# Recognition of a Flavobacterium SRPBCC protein by a minibinder

The target was an SRPBCC domain-containing protein from Flavobacterium, possibly represented here by a single domain. Its binding site was a largely helical surface, flanked by strands and loops, where aromatic and aliphatic side chains lay among charged ones.

Target sequence: MASTIRVSEIYPVPPAEVWQALTDVHCMKFWYFNLKEFRAEPGFTFEFYGGKDENMQYLHRCTVLEVIPNKLLTYSWLYVGFKGISEVSFELTATAQGTLLQLTHSGISSFEQENKDFDCSEFQAGWNYILRISLKQYLTA

Starting minibinder, 86 residues: MPFSFLFYFRRRGHGPLPFPAFFKLARKAIKRKRAGEKGSAGENKKILKKARKELRESLSKVKGISKEEIERIVDIRASALEDVLQ

Folding the sequences together gives this model.
């Protein structure tokens, strides 16, 4: 049974500013994972380490799948050395209060047999922190 | 392997990240870079000094964080800001 994570949040800035935070590696260093390079181009592949702490880091490999500037960014998401593959989508909608971001992370159940760190609840907690706390503070400071 | 501060604070049960003043400096630096503006070496040095001070002050209020951990986080965050300023 596939597990799907959904997180939404509103940021009091225009979609272009949220888009920039999602796609400019210099912005990402302040709120997101430490990416070496990013291009919002279908087929672009990037890697980064992330995990619970400095002793439990996992190498993520992602490939950009769909890009609609200021509106949609989708990339695949897997862990090098582990079975399974998932997909993350960031959708931006202009609102009266700024920008609604809707994250969907699907296919997480493909990781379940690997270890506890890939459990759906860990992804839910991680995305909540990243989008509702980290990105929110970055964009509203 | 880079230190992942995102999960450091989540794992320790902390709420919002304690760096609002630093983020304000970071966003200003990003806007300056996009406008094609550059500060002098002296101006950039002052910004980095202020950023380090703000980071240390905020982190000193975090329960259970060691002075060693504070300096690691300060160095990582300040380096990211320095890359934007240059």
């Amino acid at each position: 049974m596939a597990s799907t994570i959904r997180v939404s949040e509103i940021y009091p800035v225009p979609p272009a500013e949220v888009w920039q935070a999602l796609t400019d590696v210099h912005c990402m260093k302040f709120w997101y994972f430490n990416l070496k390079e990013f291009r919002a181009e279908p087929g672009f592949t990037f890697e980064f380490y992330g995990g619970k702490d400095e002793n439990m880091q996992y190498l993520h490999r992602c490939t950009v799948l769909e890009v609609i500037p200021n509106k949609l960014l989708t990339y695949s998401w897997l862990y090098v050395g582990f079975k399974g593959i998932s997909e993350v989508s960031f959708e931006l909608t202009a609102t009266a209060q700024g920008t609604l971001l809707q994250l969907t992370h699907s296919g997480i159940s493909s990781f379940e047999q690997e270890n506890k760190d890939f459990d759906c609840s860990e992804f839910q907690a991680g995305w909540n922190y990243i989008l509702r706390i980290s990105l929110k503070q970055y964009l509203t400071a | 392997m880079p230190f992942s501060f995102l999960f450091y604070f989540r794992r320790r049960g902390h709420g919002p990240l304690p760096f609002p003043a630093f983020f304000k400096l970071a966003r200003k630096a990003i806007k300056r870079k996009r406008a094609g503006e550059k500060g002098s070496a002296g101006e950039n040095k002052k910004i980095l000094k202020k950023a380090r001070k703000e980071l240390r002050e905020s982190l000193s209020k975090v329960k259970g964080i060691s002075k060693e951990e504070i300096e690691r986080i300060v160095d990582i965050r300040a380096s990211a800001l320095e890359d934007v300023l240059q």

Every verdict on binding came from assessing a predicted structure, so both were computed and neither was measured.

Initially, binder helix 1 lay against target Y32, F33, Y129 and I130. Helix 2 reached from target H26 and F30 to Y138, and helix 4 also bordered target F30. Each mutant was made from the best design at that point, called the parent, and compared with it.

## 1. A80K

The A80K edit in helix 4 left the ranking essentially unchanged and was not kept. Alanine had rested against target K29 and F30. Lysine preserved both contacts and added a hydrogen bond to the K29 backbone, but losses elsewhere, including the salt bridge from binder R10 to target E122, may have offset it.

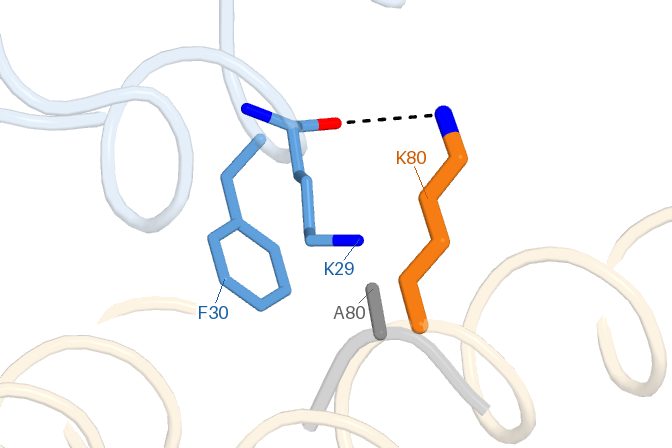
The A80K edit beside target K29 and F30, with the old side chain gray, the new one orange and target residues blue. Throughout, dashed lines are the polar contacts of just the one model drawn; the discussion ignores those that don't recur across predictions.

## 2. I30G

I30G, in helix 2, was predicted to diminish binding, so the parent stayed. Isoleucine had covered target H26, C27 and F30, whereas the mutant could not be placed reliably on the target. Glycine removes the nonpolar side chain and tends to destabilize helices, and either effect could have contributed.

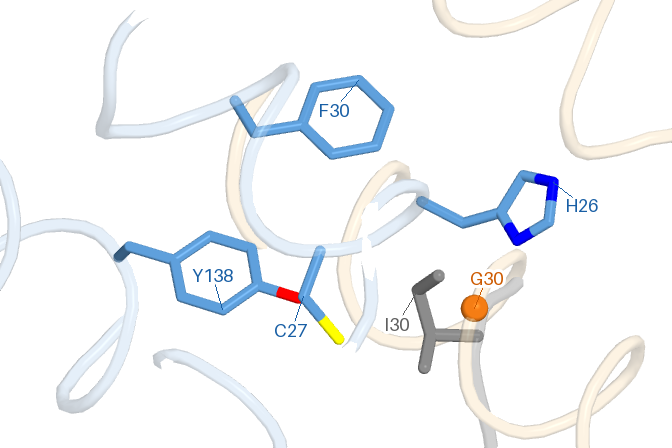
The I30G edit with target H26, C27, F30 and Y138.

## 3. F9H

The helix 1 mutant F9H ranked about level with the parent and was set aside. Phenylalanine had only grazed target Y129, and histidine found no lasting partner. The binder shifted: its L6 left target Y32 and F33, while its F7 gained target Y129 and I130, apparently an even exchange.

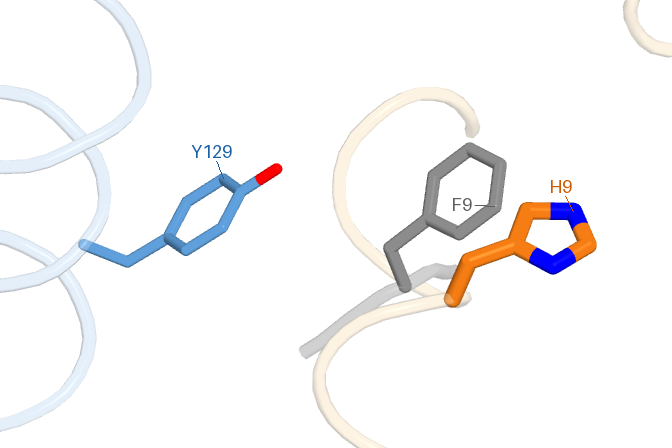
The F9H edit with target Y129.

## 4. I30V

I30V, in helix 2, was predicted to boost binding and became the parent. Valine, one carbon smaller than isoleucine, retained target C27 and F30 but no longer reached H26. Since contacts were only lost, here and elsewhere, they did not explain the gain. A compact, branched side chain may simply have fitted more comfortably.

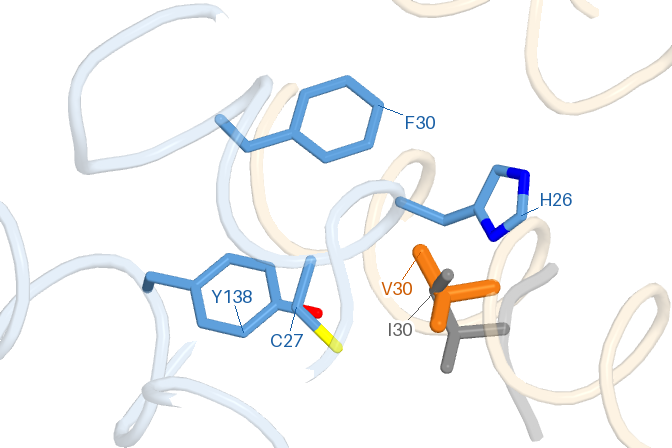
The I30V edit with target H26, C27, F30 and Y138.

## 5. A80Y

With A80Y in helix 4, predicted binding held steady, and the parent was retained. Alanine touched only target K29 in this parent, while tyrosine extended to F30 and N34 as well. As with lysine, extra contact brought no advantage, suggesting a position with room to spare.

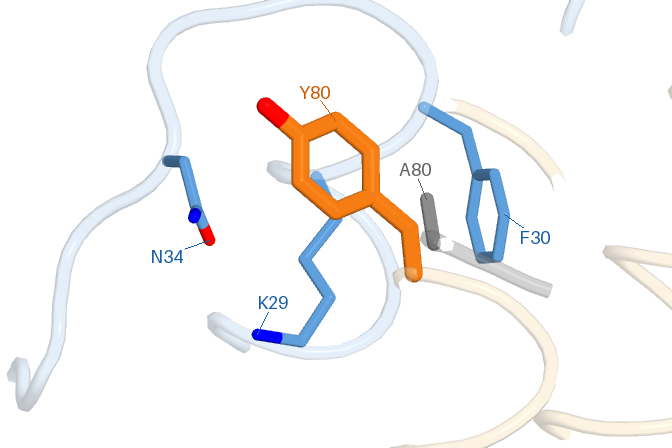
The A80Y edit with target K29, F30 and N34.

## 6. F22I

The F22I mutant, altered in helix 2, ranked worse and was discarded. Binder F22 had leaned on target F30, a ring that isoleucine scarcely reached. Binder V30 also lost that ring, and binder R27 lost its salt bridge to target E17, although binder R77 gained contacts. A shorter, branched side chain seemed a poor substitute for an aromatic pairing.

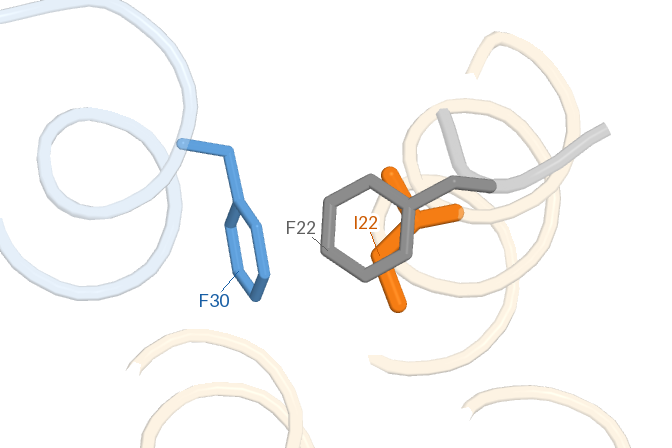
The F22I edit with target F30.

## 7. V30R

V30R, in helix 2, was predicted to diminish binding sharply, and valine stayed. Where valine had nestled against target C27 and F30, arginine yielded no dependable bound arrangement. Its length and the cost of burying its charge probably conflicted with this nonpolar patch.

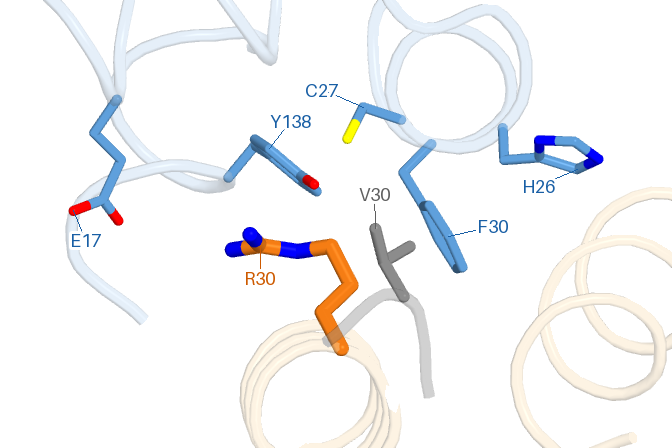
The V30R edit with target E17, H26, C27, F30 and Y138.

## 8. K33E

Reversing a helix 2 charge with K33E made no appreciable difference to the ranking, and the edit was dropped. Lysine had lain against target H26. Glutamate kept that contact and added a hydrogen bond, but it also brought negative charge near target D24. The attraction and repulsion may have cancelled.

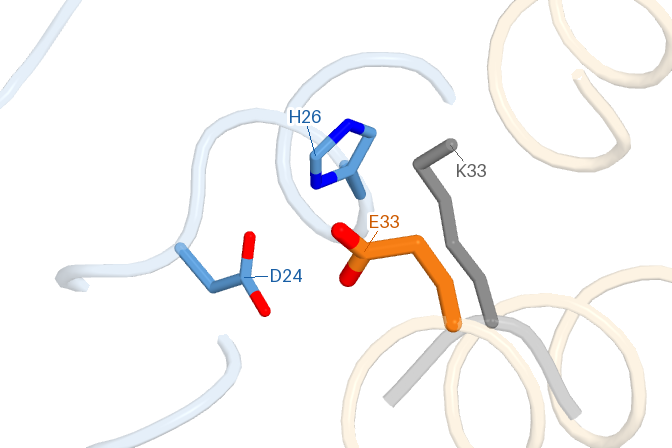
The K33E edit with target D24 and H26.

## 9. K33R

K33R, at the same position, ranked alongside the parent and was not adopted. Arginine also added a hydrogen bond to target H26, this time without a like charge near target D24. Repulsion was therefore unnecessary to explain the previous result. More likely, neither this hydrogen bond nor the charge here mattered much.

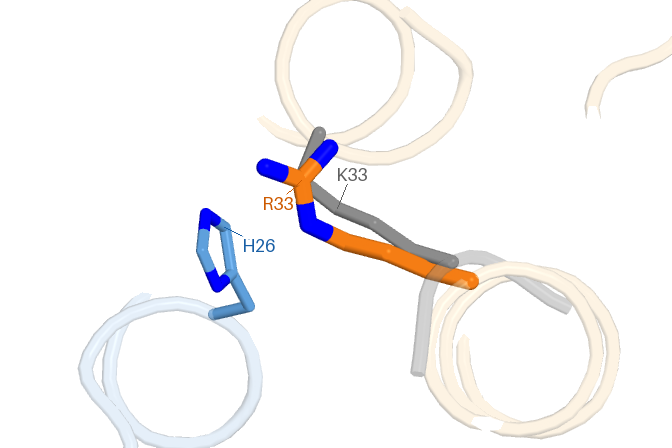
The K33R edit with target H26.

## 10. A26L

The helix 2 mutant A26L ranked far worse and was rejected. Alanine had sat directly against target F30, and with leucine no convincing complex emerged. The methyl group probably filled the available space, so that a larger side chain obstructed the helix's approach despite being hydrophobic.

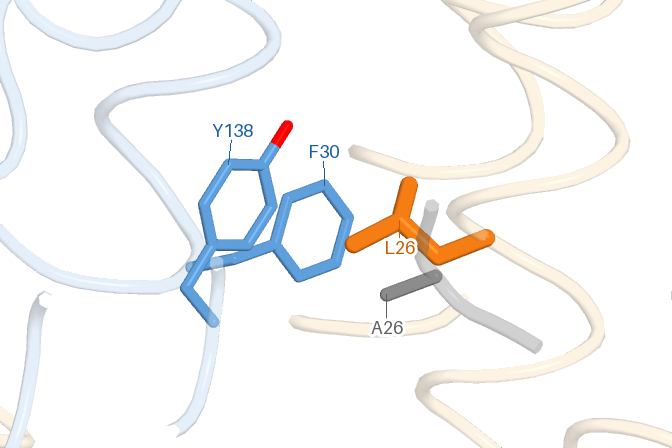
The A26L edit with target F30 and Y138.

## 11. F22A

F22A, also in helix 2, was predicted to diminish binding greatly, leaving the parent in place. Without the ring that had met target F30, the binder's placement became uncertain. The order of phenylalanine, then isoleucine, then alanine suggested a need for bulk and reach here, perhaps to support the binder's own fold as well.

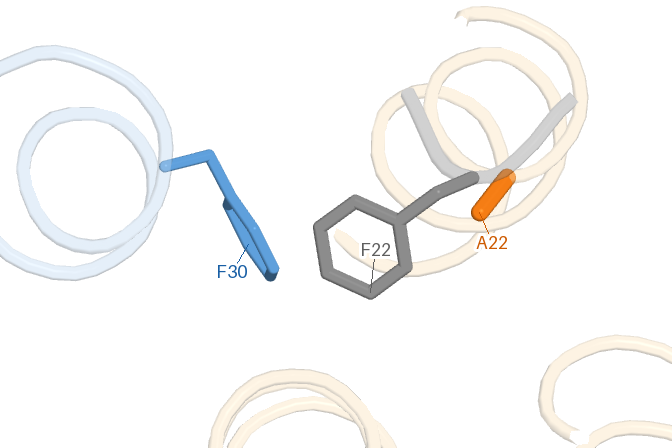
The F22A edit with target F30.

## 12. F3Y

In the N-terminal loop, F3Y ranked better and was carried forward. Phenylalanine had no consistent partner in the parent, while tyrosine brushed target G50, G51, Q57 and G126. Binder F7 meanwhile lost target K52. A hydroxyl may suit a partly exposed position, but such light contacts did not clearly account for the improvement.

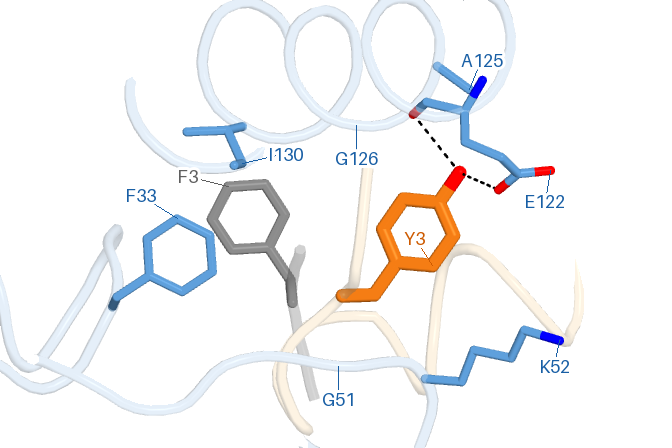
The F3Y edit with target F33, G51, K52, E122, A125, G126 and I130.

## 13. R27I

The R27I edit in helix 2 was predicted to diminish binding and was not retained. Arginine had touched target Y138 and A141 and hydrogen-bonded to their backbones. Isoleucine, whose side chain cannot donate hydrogen bonds, kept only the packing against Y138. The binder shifted, and new bonds between its Y3 and target E122 apparently failed to compensate.

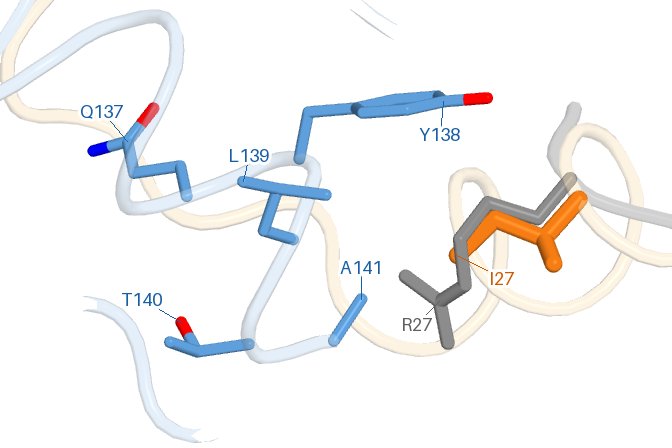
The R27I edit with target Q137, Y138, L139, T140 and A141.

## 14. P2N

P2N, in the N-terminal loop, ranked neither better nor worse, so proline remained. Proline had made no persistent contact, and asparagine only skimmed target N34, K36 and Y49. Gains nearby, such as binder F7 against target F33, brought no overall benefit.

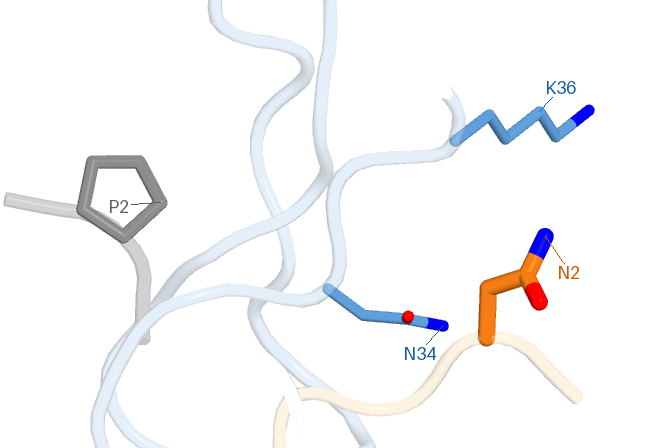
The P2N edit with target N34 and K36, the old binder overlaid on the new pose.

## 15. M1P

Predicted binding was much the same after M1P, and the parent again stood. Neither methionine nor proline engaged the target steadily at the tip of the chain, which plausibly explained the indifference.

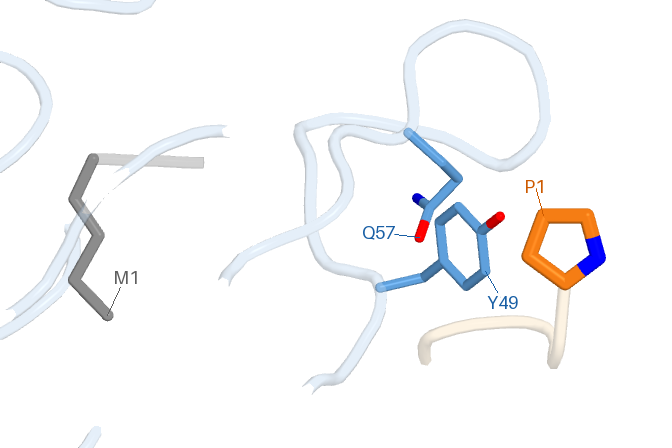
The M1P edit with target Y49 and Q57, the old binder overlaid on the new pose.

## 16. R10Y

R10Y, in helix 1, was predicted to boost binding greatly and became the parent. Arginine had lain along target A125 and Y129, whereas tyrosine met Y129 and I133, an aromatic and aliphatic surface well suited to a ring. Binder F7 gained target A125, binder P16 gained target I133, and binder R11 formed a salt bridge with target E122. Although some contacts were lost elsewhere, better seating of helix 1 was a likely cause.

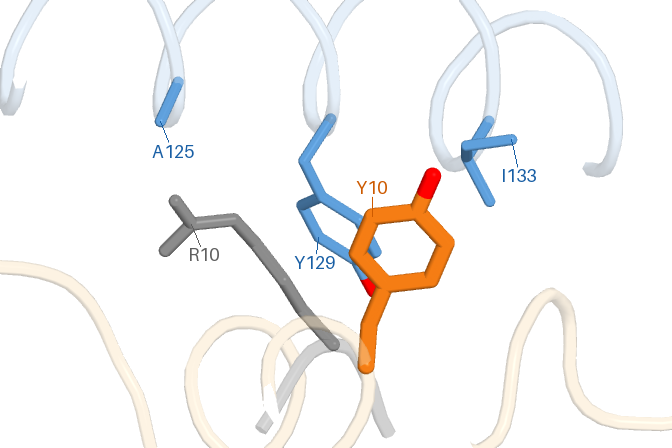
The R10Y edit with target A125, Y129 and I133.

## 17. F23L

The helix 2 mutant F23L ranked better and was kept. Leucine touched the same target residues as phenylalanine, Q137, Y138 and A141, so its own contacts did not explain the result. The gains appeared at the binder's N-terminus: M1 formed a backbone hydrogen bond with target E122, P2 met target Y79, and Y3 bonded to the backbone of target Y32. The smaller side chain may have let the binder settle differently.

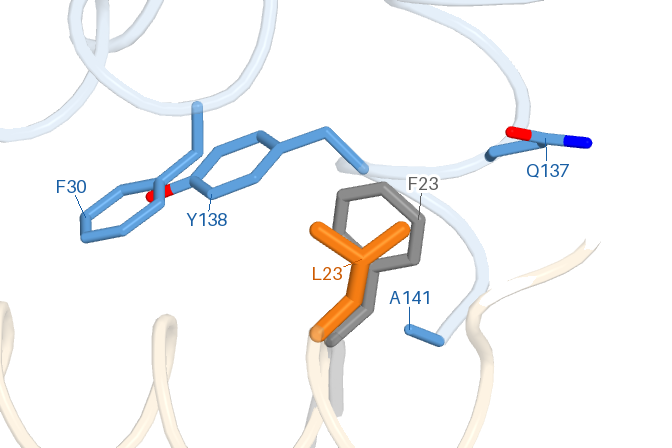
The F23L edit with target F30, Q137, Y138 and A141.

## The resulting design

The best design carried F3Y/R10Y/F23L/I30V. It ranked far better than the start, and its interface was predicted with confidence.

Final sequence: MPYSFLFYFYRRGHGPLPFPAFLKLARKAVKRKRAGEKGSAGENKKILKKARKELRESLSKVKGISKEEIERIVDIRASALEDVLQ

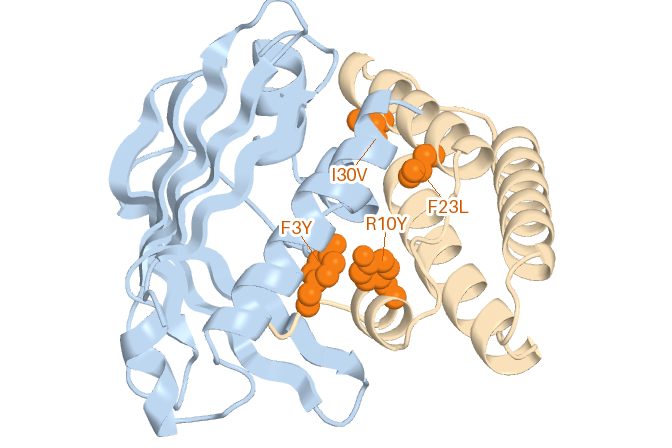
The whole final complex, with the target pale blue, the binder pale orange and side chains that differ from the start as orange spheres.

## What the target wants from a binder

The predictions favored a closely sized nonpolar fit around target F30, supplied by binder helix 2: an aromatic ring at position 22, a small alanine at 26 and a compact valine at 30. Near the target's C-terminus, they preferred leucine to phenylalanine at binder position 23, and arginine to isoleucine at 27. In the final complex, that arginine bonded to the backbones of target Y138 and L139 and paired with target E17.

Tyrosine was favored at binder position 10, against target Y129 and I133, and at position 3, where it finally combined ring packing with hydrogen bonds to the backbones of target W31 and Y32.

The edits tried at binder positions 9, 33 and 80 made little difference. Those at 1 and 2 were also neutral, but they preceded the settling of these residues against target aromatics such as W77 and Y79, so that tolerance may not carry over. The changes to avoid, by these predictions, were shrinking binder F22, enlarging A26, placing glycine or arginine at position 30, and removing the hydrogen-bond donors of R27.